Nanobody substitutions against a PepSY domain-containing protein

The target, from a gammaproteobacterial PepSY domain-containing protein: MRKLLLVALAMCSATAFAGPECTTADKSEWLDQAKFQEQLKEQGYEIKVFKVTDGNCYEIYGWNSDKKKVEIYFNPVTGAPVKEEIED

The starting nanobody, numbered sequentially rather than by an antibody scheme: EVQLVESGGGLVQAGGSLRLFCAASGFAFRDAPVAWLRQAPGKRREWVAYISLSGLKLYADSVRDRFTISRDNAKNTVSLQMNSLKPEDTAIYFCAAHRSATVDNPPAESSYSHWGQGTQVTVSS

Predicted complex (target, then binder):
Amino acid sequence: MRKLLLVALAMCSATAFAGPECTTADKSEWLDQAKFQEQLKEQGYEIKVFKVTDGNCYEIYGWNSDKKKVEIYFNPVTGAPVKEEIED
Amino acid sequence: EVQLVESGGGLVQAGGSLRLFCAASGFAFRDAPVAWLRQAPGKRREWVAYISLSGLKLYADSVRDRFTISRDNAKNTVSLQMNSLKPEDTAIYFCAAHRSATVDNPPAESSYSHWGQGTQVTVSS
């Protein structure tokens, strides 16, 4: 019973913090998704998963050029990383 | 306590190459993104290149395909290889960094809290 109450409240709050806020710009200003992924691959990144987040980010899971696992959120307008996590 | 020191500047003929280095003390480049910016006489300082924590490289359009930013964590240095130099590349080049793992707006100089004193690059025609 209390867990069902939590699920109703969680619809408003729990997942709101899954990731950062990257931009408020209209999607027409965003880099083309396929071209952006190609640019990452040209730099030696390998992309396992690509997402568009609720915070208006391009998010990847994959590997960098040093074969380390990465999770990176990008500003989709600039292509700049907003948050990066690198496995040791 | 943090010091960034640029080196490798000088005079070079147009079409030539030059490599700049930025060495850090009191600060580890493996833990933070790093940028190069430049200021030509009478102009605003402009962003040139950026390397992220994971090694992603970003360049201003004016230098893309000619300049390469690199990081050597073992030596605690960042470098900027500059090829096919043009007279408009003449400027003081600055190394800049921020203590955070990311920089919100790499092109904006307000994004960086630590700066070197700069190294002069002069490209003659």

The site centres on the target's strand from Val82 to Ile86, the preceding loop from Thr78 to Pro81, and nearby Gln43 and Tyr45. The binder meets it with its CDR2 and CDR3 loops. All structures and binding effects here are computed, not measured. Each mutant is made from, and compared with, the best design so far.

Problem: In CDR2, Ser54 hydrogen-bonds to the target's Tyr45 and Glu84 through both side chain and backbone, and to Asn64 through backbone alone. It also packs against Tyr45 and Ile86. What does S54R do?

Solution: The modelled interaction gets much weaker, and no reliable pose emerges. Arginine is probably too long for a space suited to a small hydroxyl group.

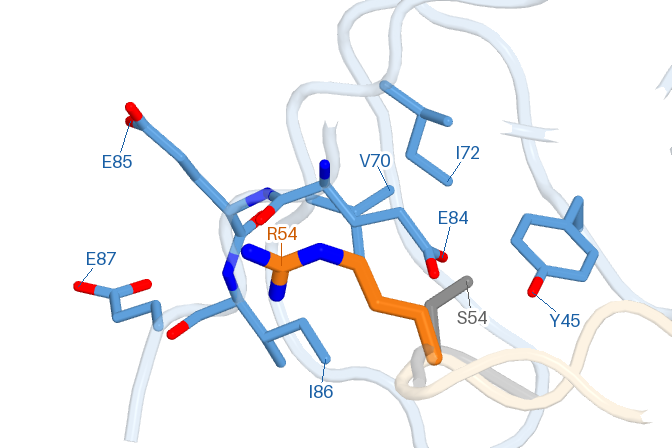
S54R overlaid on the earlier pose, with the old side chain gray, the new one orange, and target residues including Tyr45 and Glu84 blue. Only one of the repeated predictions is pictured each time, with dashes for its possible hydrogen bonds; a bond that most other predictions lack is treated as absent in the text.

Problem: The binder's Ser52, also in CDR2, rests against target Pro81 and hydrogen-bonds to Glu84. How does S52A fare?

Solution: The modelled interaction is far weaker, with no dependable placement of the binder. Alanine lacks only the hydroxyl, which suggests that the bond to Glu84 matters.

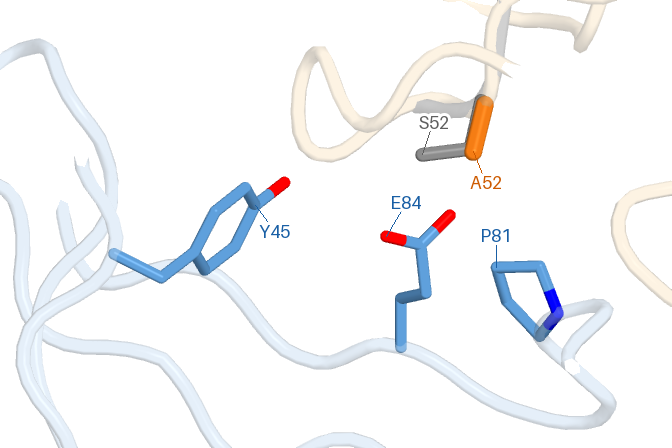
S52A overlaid on the earlier pose, near target Pro81 and Glu84.

Problem: Tyr50 in CDR2 only grazes target Pro81. What follows from Y50P?

Solution: A large weakening of the modelled interaction follows, and the pose is uncertain. With so little contact to lose, the likelier cause is proline distorting the backbone that supports CDR2.

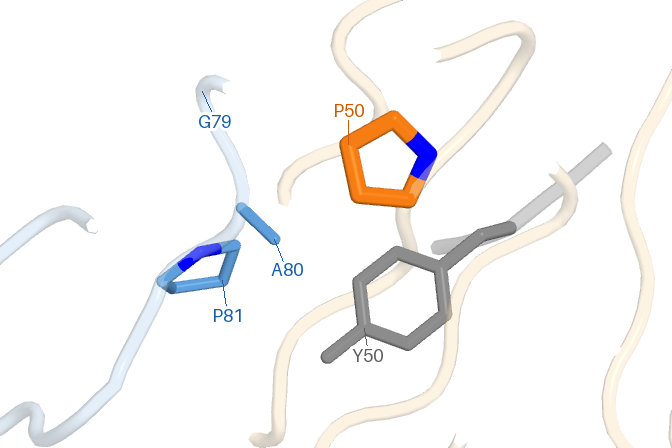
Y50P beside target Gly79, Ala80 and Pro81.

Problem: CDR2's Gly55 lightly brushes target Gln43 and Tyr45. What happens with G55W?

Solution: This mutant's modelled interaction is much weaker, and it has no convincing pose. Tryptophan may crowd the site, or the turn may need glycine's flexible backbone.

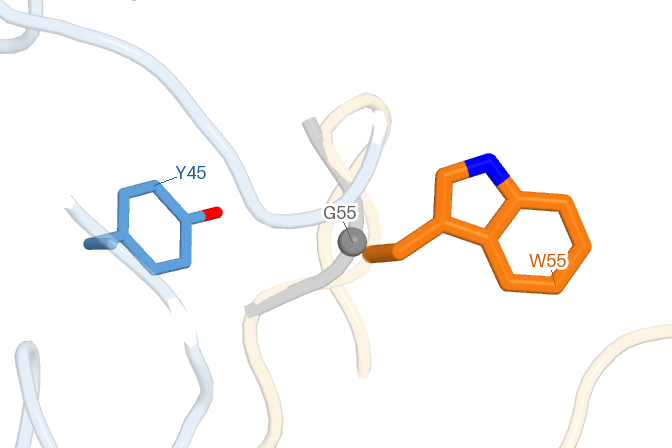
G55W beside target Tyr45.

Problem: S52W puts a large ring system where the binder's serine meets target Pro81 and Glu84. What is the effect?

Solution: The modelled interaction weakens sharply, leaving no trustworthy pose. Tryptophan lacks the hydroxyl, as alanine does, and probably adds crowding.

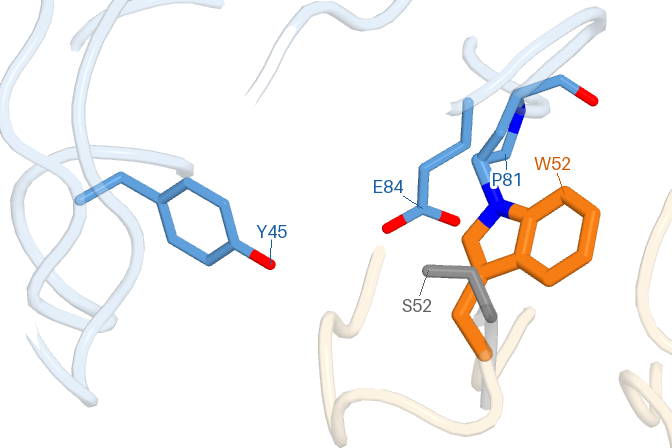
S52W with target Tyr45, Pro81 and Glu84.

Problem: Leu53 in CDR2 lies against target Ile86 and bonds to Glu84 through its backbone, while Pro106 in CDR3 sits on target Ala80. What do L53H and P106M do together?

Solution: They make the modelled interaction far weaker, and the binder cannot be placed reliably. Either could disturb a nonpolar contact, but their effects cannot be separated.

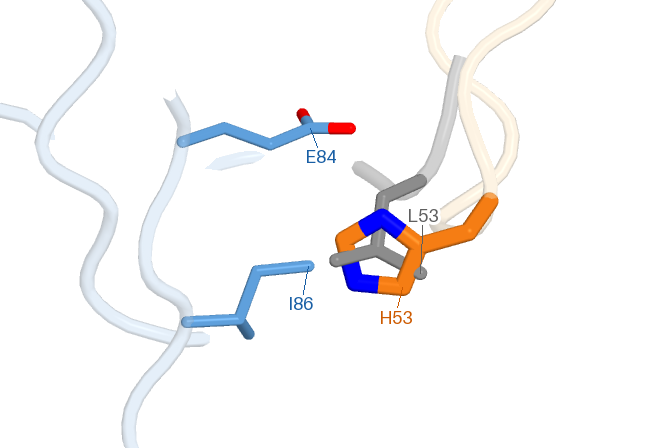
L53H with target Glu84 and Ile86.

Problem: Pro107 in CDR3 makes no consistent contact with the target. How does P107F compare?

Solution: The modelled interaction gets stronger, and this mutant becomes the best design so far. Phe107 packs against target Thr78 and Ala80, although binder Leu56 loses contact with target Phe74. The ring probably helps by covering loop surface that proline cannot reach.

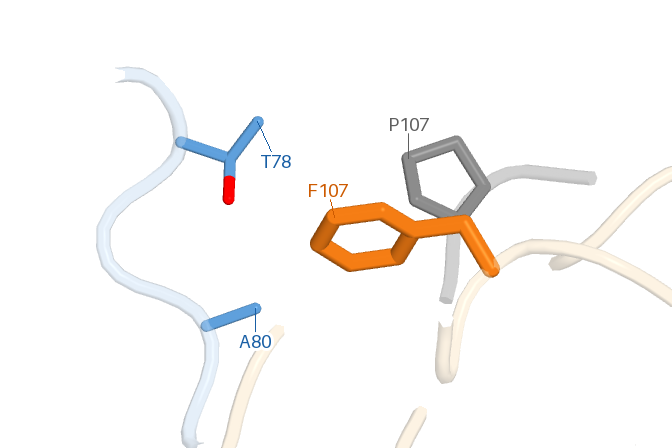
P107F with target Thr78 and Ala80.

Problem: S52N keeps a polar side chain where the binder's serine touches target Pro81 and bonds to Glu84. What results?

Solution: The result is a much weaker modelled interaction and an uncertain pose. Polarity alone seems insufficient, perhaps because the bond needs serine's short reach.

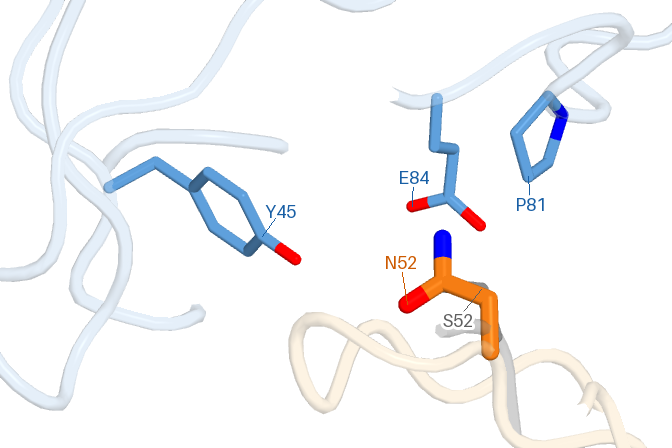
S52N overlaid on the earlier pose, near target Pro81 and Glu84.

Problem: The binder's Phe107 covers target Thr78 and Ala80. What does F107N change?

Solution: The modelled interaction weakens, so phenylalanine stays. Asn107 has no lasting target contact, and binder Leu56 loses its packing against target Gln43. A small amide apparently cannot replace the ring's broad nonpolar face.

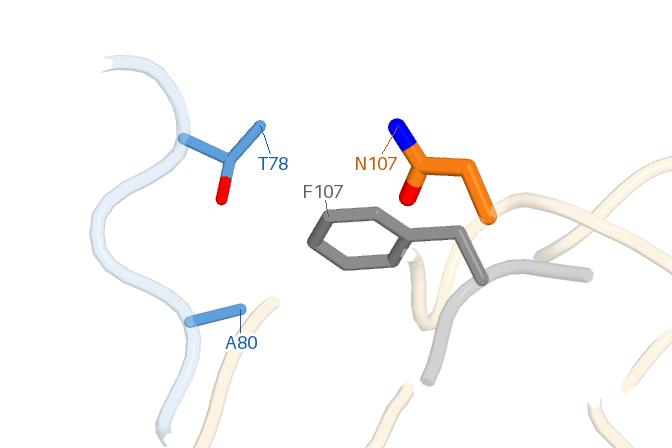
F107N with target Thr78 and Ala80.

Problem: S54I places a branched hydrocarbon where the binder's serine bonds to target Tyr45, Asn64 and Glu84. Which way does the prediction move?

Solution: It moves to a far weaker modelled interaction, without a credible pose. Isoleucine has no hydroxyl, and its bulk may also disrupt the backbone bonds.

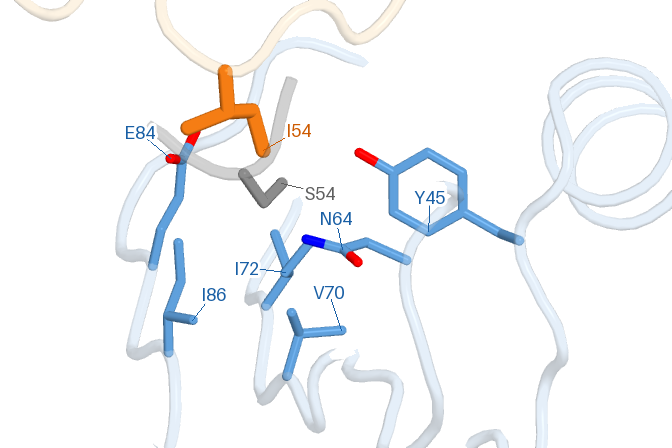
S54I with target Tyr45, Asn64, Glu84 and Ile86.

Problem: Arg30 in CDR1 has no regular target contact, and Ala101 in CDR3 just reaches target Lys83. What comes of combining R30K and A101N?

Solution: The modelled interaction strengthens, and both substitutions are carried forward. Asn101 forms a backbone-to-backbone hydrogen bond with target Glu84, while its side chain bonds to that residue's backbone and to Glu85. Lys30 gains no steady contact, so Asn101 is the likelier contributor, though neither is tested alone.

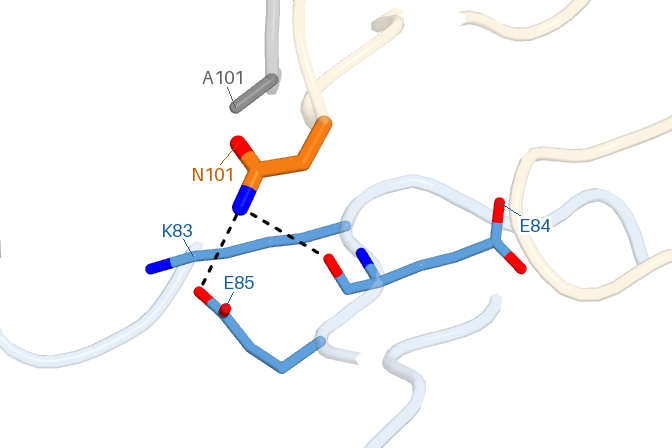
A101N with target Lys83, Glu84 and Glu85.

Problem: S52M puts a flexible, nonpolar side chain in place of the binder's serine against target Pro81 and Glu84. How does it do?

Solution: The modelled interaction becomes much weaker, and its geometry is unreliable. As with the other substitutions here, losing the compact hydroxyl is the likely cause.

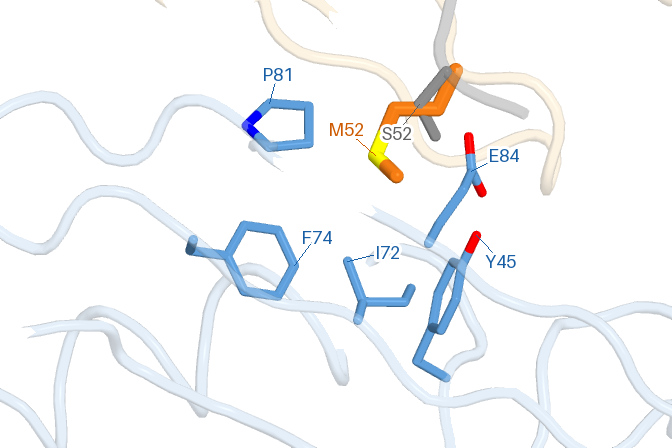
S52M with target Tyr45, Phe74, Pro81 and Glu84.

Problem: Val103 in CDR3 shares a backbone hydrogen bond with target Val82. What is the effect of V103I?

Solution: The modelled interaction is stronger, and Ile103 joins the best design so far. It keeps the same bond and, like valine, has a branched shape suited to an extended backbone. The contacts do not explain the gain.

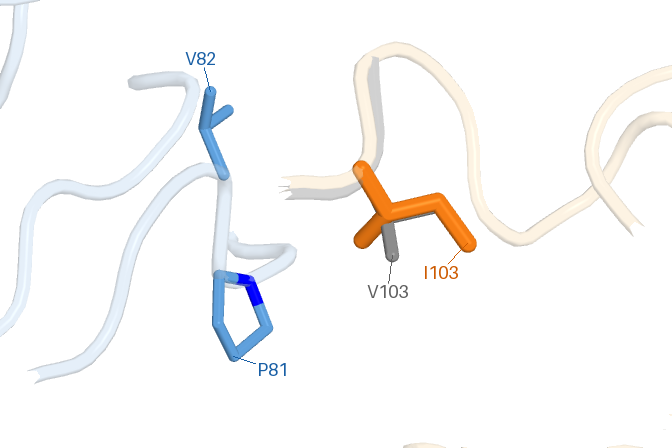
V103I with target Pro81 and Val82.

Problem: The binder's Ser54 sits against target Tyr45 and Ile86 amid hydrogen bonds to Tyr45, Asn64 and Glu84. What about S54L?

Solution: Leucine greatly weakens the modelled interaction and yields no clear pose. Like arginine and isoleucine, it probably overfills the space while removing the hydroxyl's bonds.

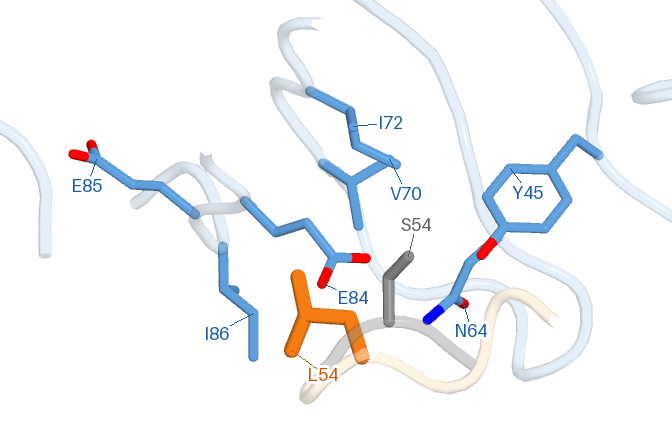
S54L with target Tyr45, Asn64, Glu84 and Ile86.

Problem: Y50L removes the binder's aromatic ring that skims target Pro81. How does this mutant compare?

Solution: The modelled interaction is essentially unchanged, and tyrosine is retained. Leu50 makes no persistent target contact. The ring therefore seems dispensable, which fits a backbone explanation for Y50P.

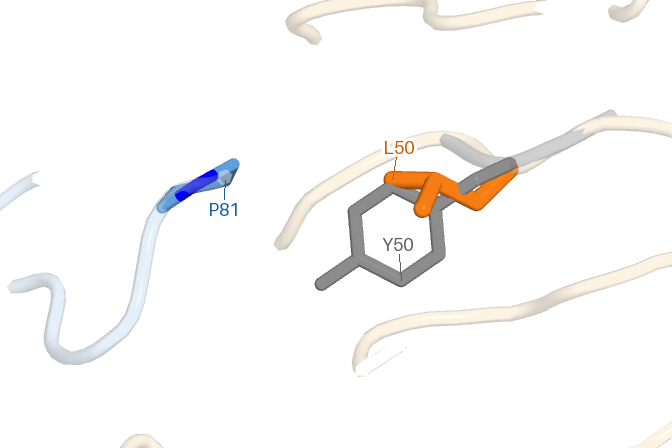
Y50L beside target Pro81.

Problem: The binder's Leu53 now packs against target Glu84 and Ile86, with a backbone bond to Glu84. Thr102 in CDR3 has only marginal contact with target Val82 and Lys83. What do L53D and T102Y produce?

Solution: The pair gives a far weaker modelled interaction. Asp53 keeps leucine's contacts but brings a negative charge close to Glu84. Tyr102 packs against Val82 and Lys83, and binder Tyr50 settles onto target Pro81. Charge repulsion plausibly outweighs the added packing, although neither substitution is isolated.

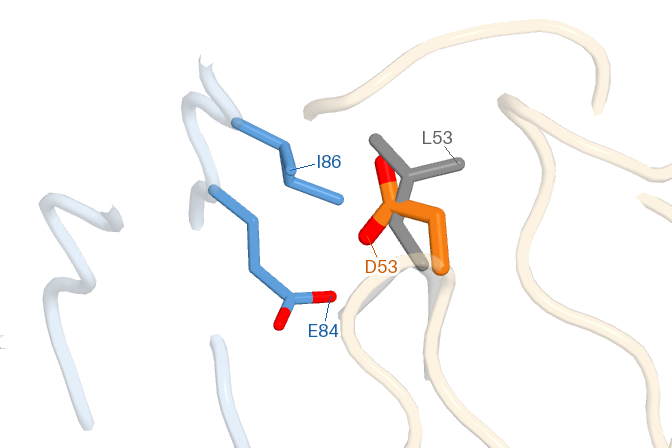
L53D with target Glu84 and Ile86.

Problem: F107P returns proline to the binder position where phenylalanine lies on target Thr78 and Ala80. What happens?

Solution: The modelled interaction gets weaker. Pro107 holds neither contact, though binder Thr102 gains packing against target Lys83. The ring appears to remain useful alongside the other CDR3 substitutions.

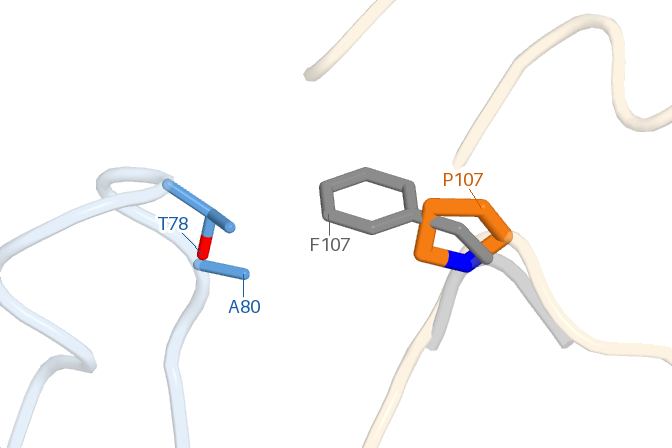
F107P with target Thr78 and Ala80.

The best design overall carries R30K, A101N, V103I and P107F. Its modelled interaction is much stronger than the starting design's, and its interface is predicted with confidence.

Its sequence: EVQLVESGGGLVQAGGSLRLFCAASGFAFKDAPVAWLRQAPGKRREWVAYISLSGLKLYADSVRDRFTISRDNAKNTVSLQMNSLKPEDTAIYFCAAHRSNTIDNPFAESSYSHWGQGTQVTVSS

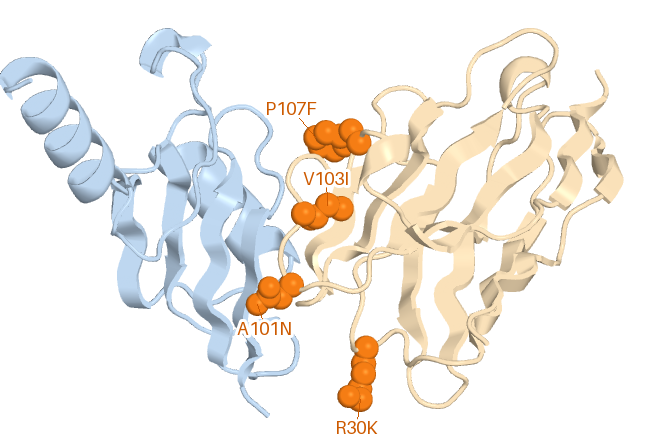
The final complex, with the target pale blue, the binder pale orange, and side chains that differ from the start as orange spheres.

The predictions favor a binder whose CDR2 keeps serine at positions 52 and 54, with both hydroxyls bonding to target Glu84 and Ser54 also bonding to target Tyr45. Around them, binder Leu53, Leu56 and Leu58 supply nonpolar packing, Gly55 keeps the turn compact, and the backbone of Lys57 bonds to target Gln43.

In CDR3, they favor hydrogen bonds along the target's strand and nonpolar cover over its loop. Binder Asn101, tested only alongside Lys30, bonds to target Glu84 and Glu85, and binder Ile103 pairs with target Val82. The binder's Pro106 rests on target Ala80, and its aromatic Phe107 spans target Thr78 and Ala80.

The predictions argue against replacing either CDR2 serine, and against tryptophan at binder position 55, proline at 50, and asparagine or proline at 107. Less certainly, they also disfavor a negative charge beside target Glu84.